# Minibinder mutations against a Pseudomonas phage tail protein

The target is a phage tail protein from Pseudomonas, or possibly one domain of it.

Target sequence: MSEHTRGPLEFSSAGFGSKSGITVDEYFIRRPEDDVAVAADVIDPETGAPSESNARRLVACWNACQNIATDAIESGSLDLFQLQLDRMVLTQQRDELLSIARRWAAIDAQWHPDRYESEKAELLINTKAAIAKATA

Starting binder sequence: SEEYRADLRAMVERMVDTYVRKGLSPEATFSNVGRIVMRHIPSPDDRRWLMEAAFERIEEHFAGVDRDELFALVGMN

Here is the predicted structure of the unmutated complex.
């Protein structure tokens, strides 16, 4: 079975016109080194018109995945949905830890032992919980 | 009318030349021209005449192309 064209690819347009006023535009997805087309006539299927947006997206997706086997993408071995969920969890944990760190820094910068005792106790509990979540 | 036809023929020949330069086969070239012609040219007679011009130009680039096979690909046989 042949491998996919690796890339990187580019998209380009070509225009054809007549003196009678016919104008034809077309988007190609091509290898930049020899201008050979991987795909031609990239359109918006809803309108039938040439689609720069679809050409741009196809190229972006192709180049992002150029070193990943097609069957790995099709089989779900690369689980982009789970990676996005994991990123959202890590972002939330990072933001919680940053918030806690800023509160500690504020206490240290304004040293008043009696003023912050209850806040320090609450903050210590929250710090331990956030560390446990981030290290689980 | 003659100026109109010469103008459209030149456009179709430029399309064929472009597709050939981009590495398309005679079949892919003819099919692509067919889609563009059907999209932009309302007259069935002009469509047929333009596809004849496309075939003649494809013959200049490729040996041994079968007219009947190409026209079958675009539903004009």

All structures and binding outcomes here are computed predictions, and none has been measured in an experiment.

## M11F

Binder M11, on helix 1, rests against target F16, G17 and I22. Replacing it with phenylalanine is predicted to leave binding about the same. The ring keeps those contacts and adds target S18, while binder K22 loses its packing against target A37. The site seems to accept either hydrophobic side chain, and the starting sequence remains the working design.

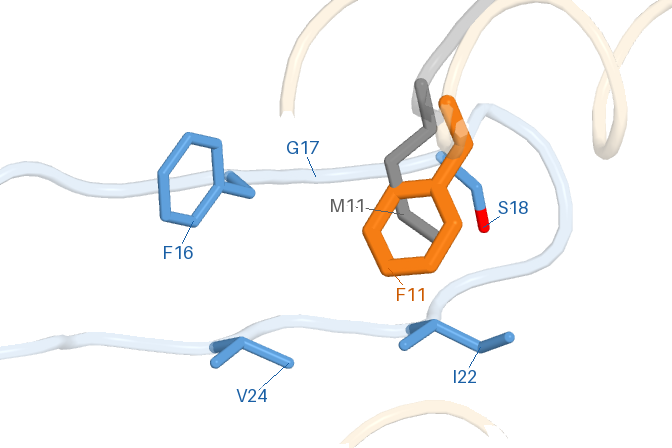
M11F beside target F16, G17, S18, I22 and V24, with the old side chain gray, the new one orange and the target residues blue. Each close-up shows one of several predicted models, with close polar atoms joined by dashes; the description keeps to bonds found in a majority of the models.

## K22M

On helix 1, binder K22 lies against target F28 and A37, forms a salt bridge with D35 and shares a backbone hydrogen bond with A37. Against the target, the K22M mutant is predicted to perform worse than the working design. It has no reliable bound structure and is dropped. Methionine is similarly long but neutral, so losing the salt bridge is a likely cause.

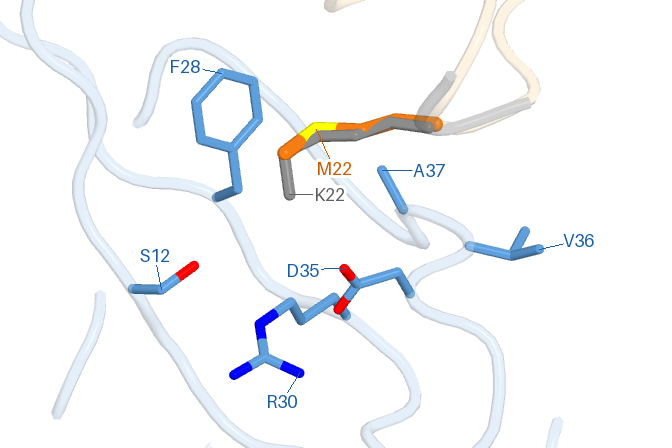
K22M with target F28, D35 and A37.

## L8R and R39L

Binder L8, on helix 1, only grazes target S18, S20 and I22, while binder R39, on helix 2, forms a salt bridge with target D41. With L8R and R39L in place, the binder is expected to bind worse, and neither is kept. Its placement is uncertain. Adding a charge near nonpolar target I22 or removing the salt bridge could each be responsible.

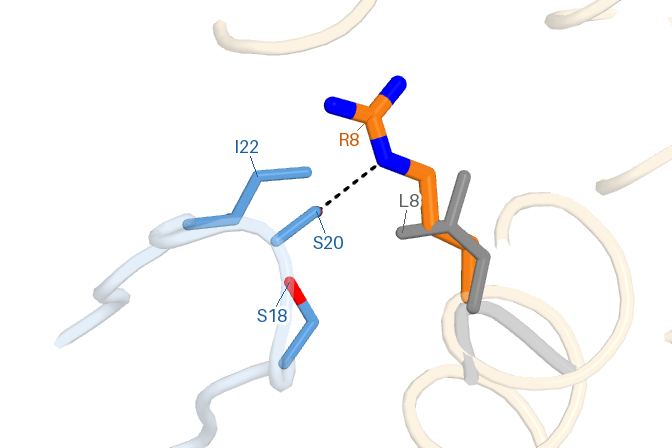
L8R with target S18, S20 and I22.

## I41V

Binder I41 sits in a loop and just brushes target I22. Shortening it to valine leaves predicted binding essentially unchanged. Valine makes the same marginal contact, and binder L8 now settles against target I22. This peripheral position probably contributes little, and the working design keeps isoleucine.

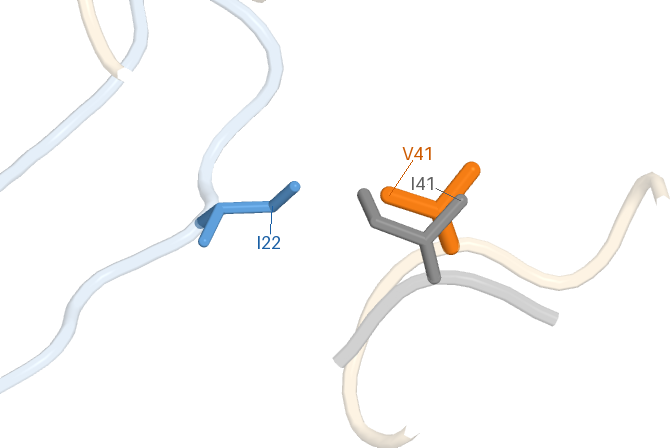
I41V with target I22.

## D7H

Binder D7, on helix 1, sits against target S18 and K19 and hydrogen bonds to the backbone of K19 and S20. The D7H mutant is predicted to perform far worse than the working design and is discarded. No dependable pose emerges. A small carboxylate is well suited to accepting hydrogen bonds from a loop's backbone, which a bulkier, mostly neutral ring may be unable to reproduce.

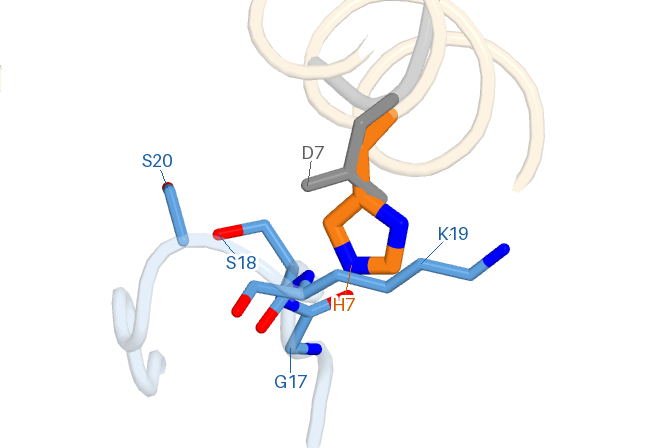
D7H, overlaid on the earlier design's pose, with target S18, K19 and S20.

## R14D

On helix 1, binder R14 hydrogen bonds to the backbone of target G17. With the charge reversed by R14D, the binder is expected to bind about as well as before. Aspartate gives up the hydrogen bond and leans on target F16, suggesting that neither that bond nor the positive charge is essential. The working design retains R14.

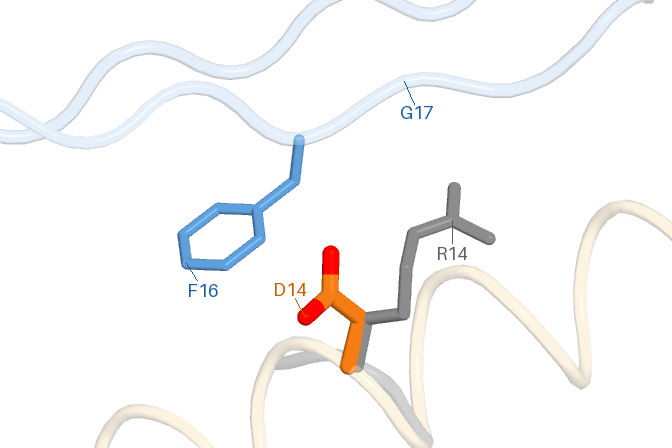
R14D with target F16 and G17.

## K22I

This mutation puts isoleucine in place of the binder lysine that meets target F28, D35 and A37. The prediction is that K22I weakens binding, so lysine stays. The complex is too uncertain to show new contacts. A short, branched hydrocarbon cannot pair with the charge of target D35, which probably accounts for some of the loss.

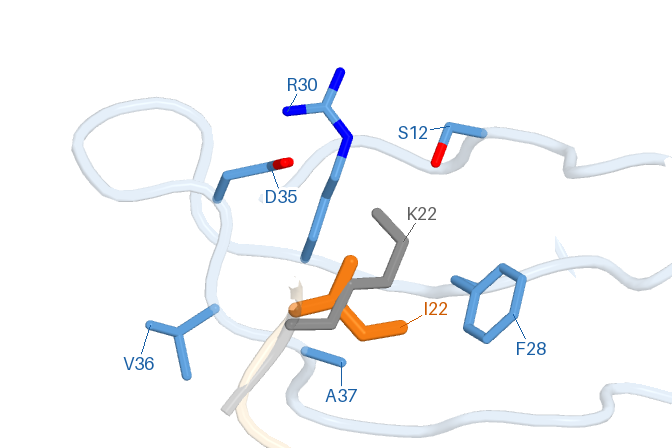
K22I with target F28, D35 and A37.

## K22R and N32D

Binder K22 pairs with target D35, while binder N32, on helix 2, lightly touches target A40. Against the target, the mutant carrying K22R and N32D is computed to fare worse than the working design. It lacks a trustworthy pose and is set aside. Arginine keeps the charge but may fit poorly, and the new aspartate may be repelled by target D41. The two effects cannot be separated.

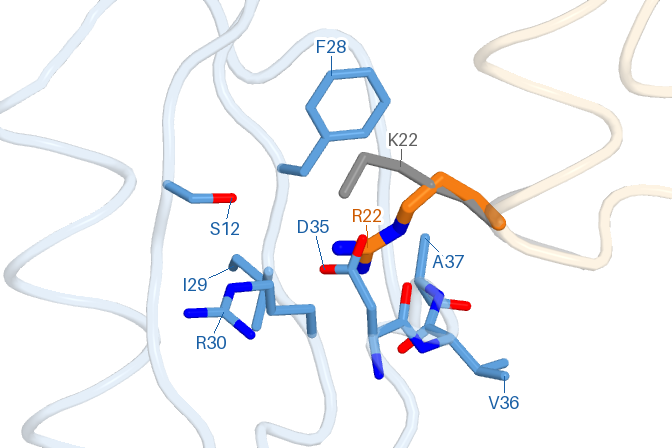
K22R, overlaid on the earlier design's pose, with target F28, R30, D35 and A37.

## D7P

Binder D7 holds the target loop through the backbone of K19 and S20. With proline in its place, the binder is expected to bind far worse, and the mutation is rejected. There is no reliable structure to inspect, but proline's side chain cannot make those hydrogen bonds and may also distort helix 1.

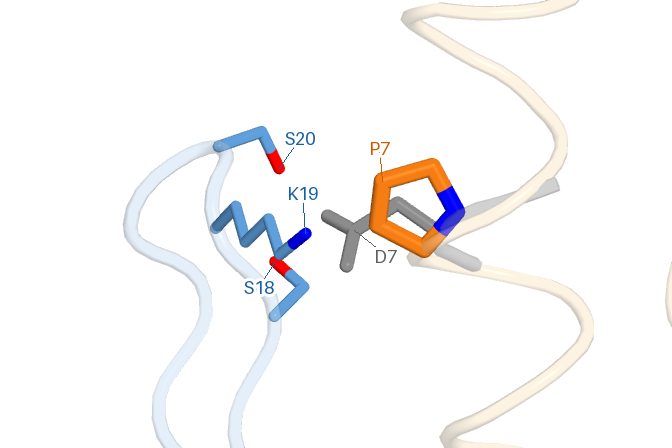
D7P, overlaid on the earlier design's pose, with target S18, K19 and S20.

## M15F

Binder M15, on helix 1, presses against target F16. Changing it to phenylalanine is predicted to weaken binding greatly, so the working design is unchanged. The mutant cannot be placed with confidence. Both residues are hydrophobic, which points to shape: a broad, rigid ring may not fit between the helix and the target's strands.

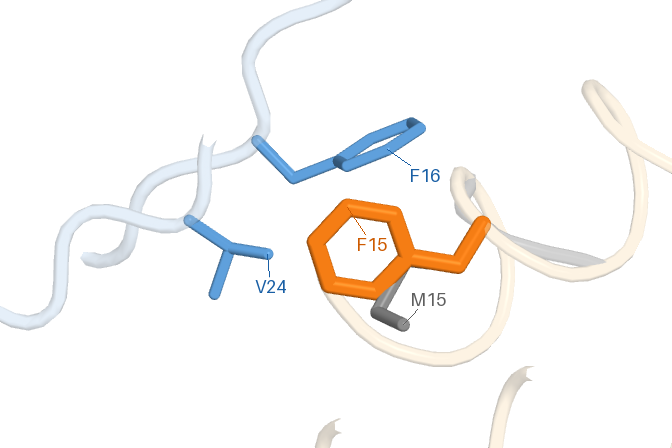
M15F, overlaid on the earlier design's pose, with target F16 and V24.

## N32I

Binder N32, on helix 2, makes only glancing contact with target A40. The N32I mutant is predicted to perform better than the working design, and the mutation is carried forward.

Isoleucine packs against target D41. Binder L24 and I36 gain packing with target A40 and E26 respectively, and binder R35 hydrogen bonds to the backbone of target G48. In exchange, binder M11 leaves target F16, binder Y19 loses its hydrogen bond to target E26, and binder R39 loses its salt bridge to target D41. Closer packing around helix 2 plausibly outweighs these losses.

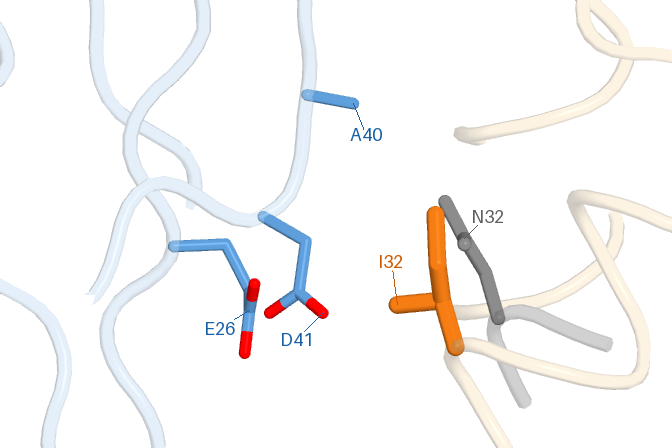
N32I with target E26, A40 and D41.

## Y19F and L24F

Binder Y19, on helix 1, now rests on target F28, and binder L24, in the following loop, on target A40. With both changed to phenylalanine, the binder is expected to bind worse, and neither mutation is kept.

Binder F19 contacts target E26 and F28, and binder F24 spreads across target F28, A37 and A40. Binder R39 regains its salt bridge to target D41, but helix 2 loses packing on target D41 and A49 and the hydrogen bond to G48. Binder K22 also approaches the like charge of target R30. Extra bulk in the loop may shift the binder, although the missing tyrosine hydroxyl could matter too.

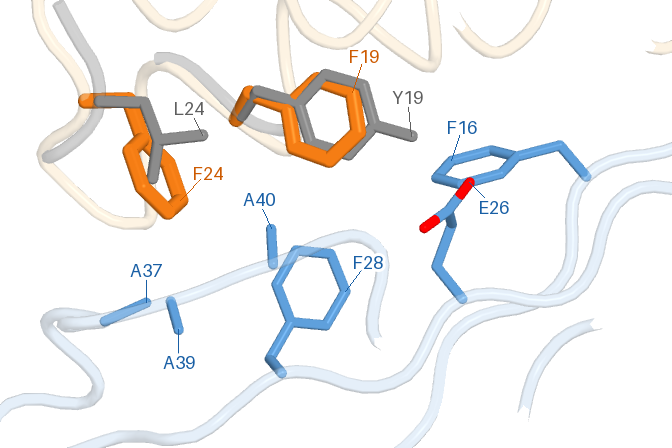
Y19F and L24F with target E26, F28, A37 and A40.

## D7N

In the working design, binder D7 touches target S18 and K19 and hydrogen bonds to the K19 backbone. Swapping it for asparagine is predicted to weaken binding sharply, so aspartate stays. No clear bound arrangement is found. Asparagine is nearly the same size, so this result, together with histidine and proline, suggests that the site needs the charged carboxylate itself.

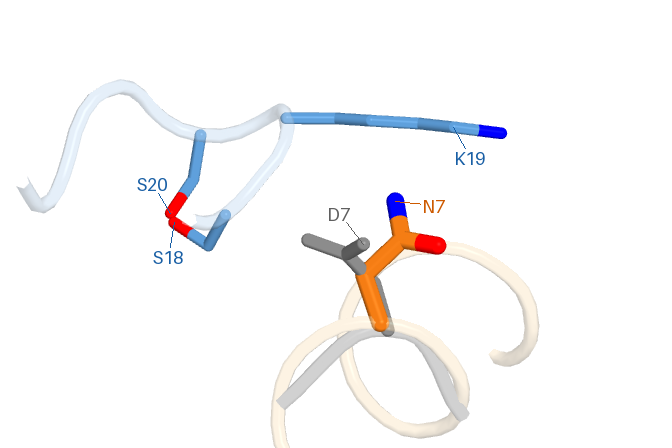
D7N, overlaid on the earlier design's pose, with target S18, K19 and S20.

## M15I

Binder M15 now contacts both F16 and V24 on the target's strands. Against the target, the M15I mutant is predicted to perform far better, and it becomes the working design, with N32I retained.

Isoleucine packs against target F16 alone. Binder Y19 recovers its hydrogen bond to target E26, and binder K22 gains one to target S12 while nearing positively charged R30. Binder R35 loses its bond to target G48. A compact, less flexible side chain may seat helix 1 better than methionine or phenylalanine, though the contacts do not explain the size of the gain.

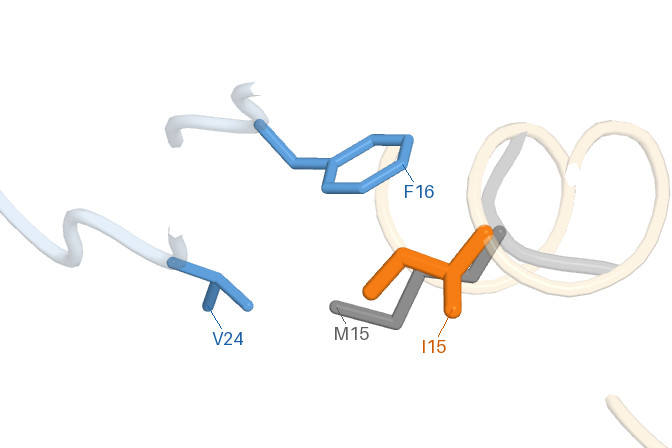
M15I with target F16 and V24.

## G23R and L24V

In the binder loop after helix 1, G23 has no consistent target contact and L24 lies on target A40. With G23R and L24V in place, the binder is expected to bind better, and both join the working design.

The arginine reaches target V36, while the valine only skims target A37. Binder M11 gains packing with target F16 and V24, and binder K22 loses both its hydrogen bond to target S12 and its close approach to R30. The added packing and reduced repulsion may help, but neither mutation can be credited alone.

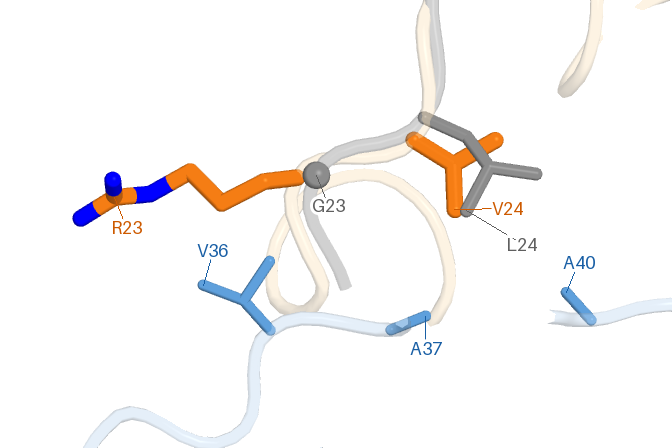
G23R and L24V with target V36, A37 and A40.

## K22L

Binder K22 now packs against target F28, D35 and A37, with its salt bridge to D35 and backbone hydrogen bond to A37 intact. The prediction is that K22L weakens binding, and it is not adopted.

Leucine preserves the backbone bond and the packing with target F28 and D35, but loses the salt bridge and the A37 packing. Elsewhere, binder D7, L8 and Y19 gain contacts, while binder R39 loses a hydrogen bond to the backbone of target T47. As with methionine and isoleucine, the missing charge is the likeliest cost.

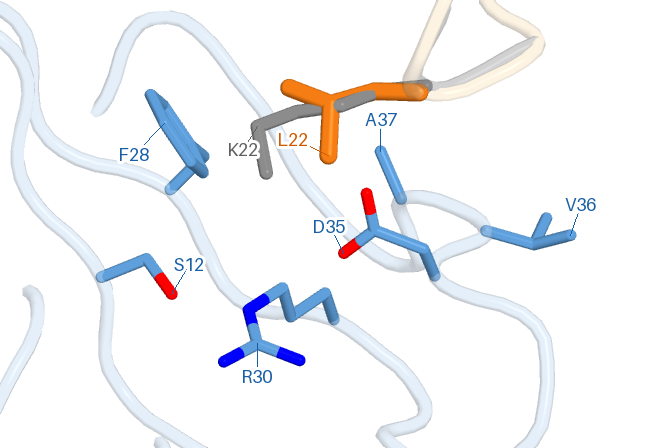
K22L with target F28, D35 and A37.

## R21K and I36Y

Binder R21, on helix 1, forms a salt bridge with target D35, and binder I36, on helix 2, sits on target V24 and E26. The mutant with R21K and I36Y is predicted to perform far worse than the working design and is dropped.

The lysine hardly reaches target D35. Tyrosine still contacts target V24 and hydrogen bonds to E26, but binder M11 and H40 both lose contact with that valine. Binder R23 also nears the like charge of target R31. The lost salt bridge, crowding by the ring, or both could be to blame.

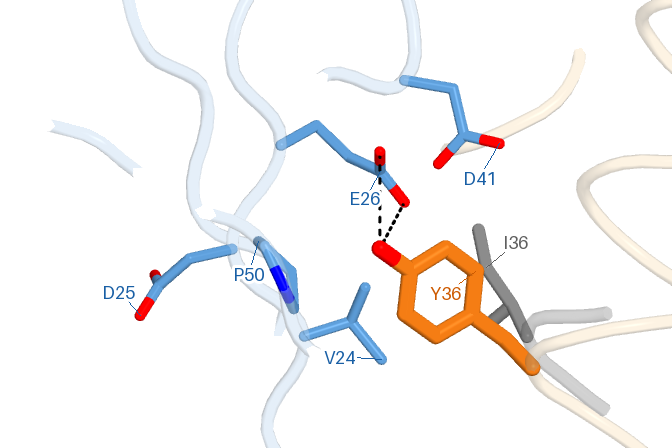
I36Y with target V24, E26 and D41.

## I15M

Binder I15 rests on target F16, and this mutation restores the original methionine. With I15M in place, the binder is expected to bind far worse, so isoleucine stays. Methionine still touches target F16, but binder M11, R14 and K22 lose packing with target V24, F16 and A37 respectively. New hydrogen bonds to the backbone of target S20 and G48 apparently do not compensate. This supports the idea that isoleucine helps seat the whole helix.

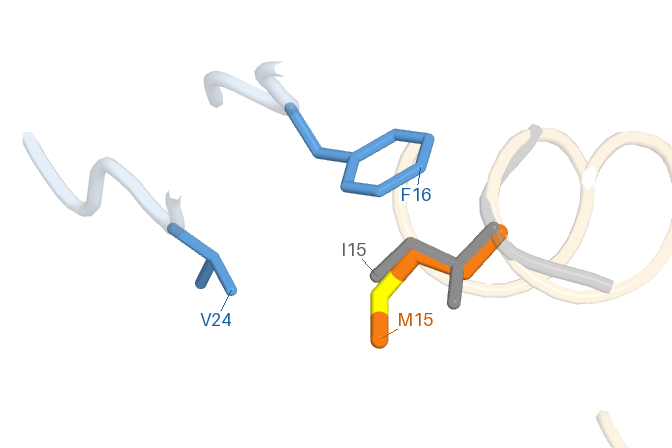
I15M with target F16 and V24.

## The final design and what the target favors

The best design carries M15I, G23R, L24V and N32I. It is predicted to bind far better than the starting design, with a confidently modelled interface.

Final binder sequence: SEEYRADLRAMVERIVDTYVRKRVSPEATFSIVGRIVMRHIPSPDDRRWLMEAAFERIEEHFAGVDRDELFALVGMN

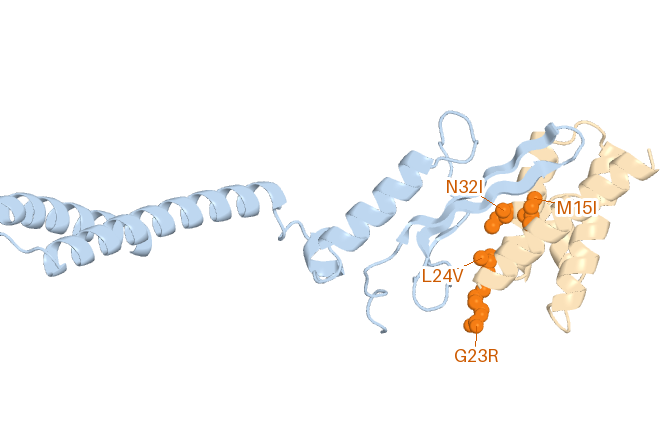
The final complex, with the target pale blue, the binder pale orange and the side chains that differ from the start shown as orange spheres.

The predictions favor charged anchors at both ends of binder helix 1: aspartate at position 7 for the target loop around K19, and lysine at 22 for target D35, which binder R21 also engages. Between them, the nonpolar patch of target F16, I22 and V24 suits a compact isoleucine at binder position 15 and accepts methionine or phenylalanine at 11. Binder Y19 spans target E26 and F28.

On helix 2, the predictions favor isoleucine at position 32, with binder I36 and H40 covering target V24 and binder R35 pairing with target D41. In the binder's connecting loop, R23 and V24 are favored as a pair. Binder positions 14 and 41 tolerate the substitutions tried.

The predictions argue against replacing binder D7, even with asparagine, against neutral side chains at 22, and against methionine or phenylalanine at 15. Aromatic rings at binder positions 24 and 36 also deserve caution, although each is tested only alongside another mutation.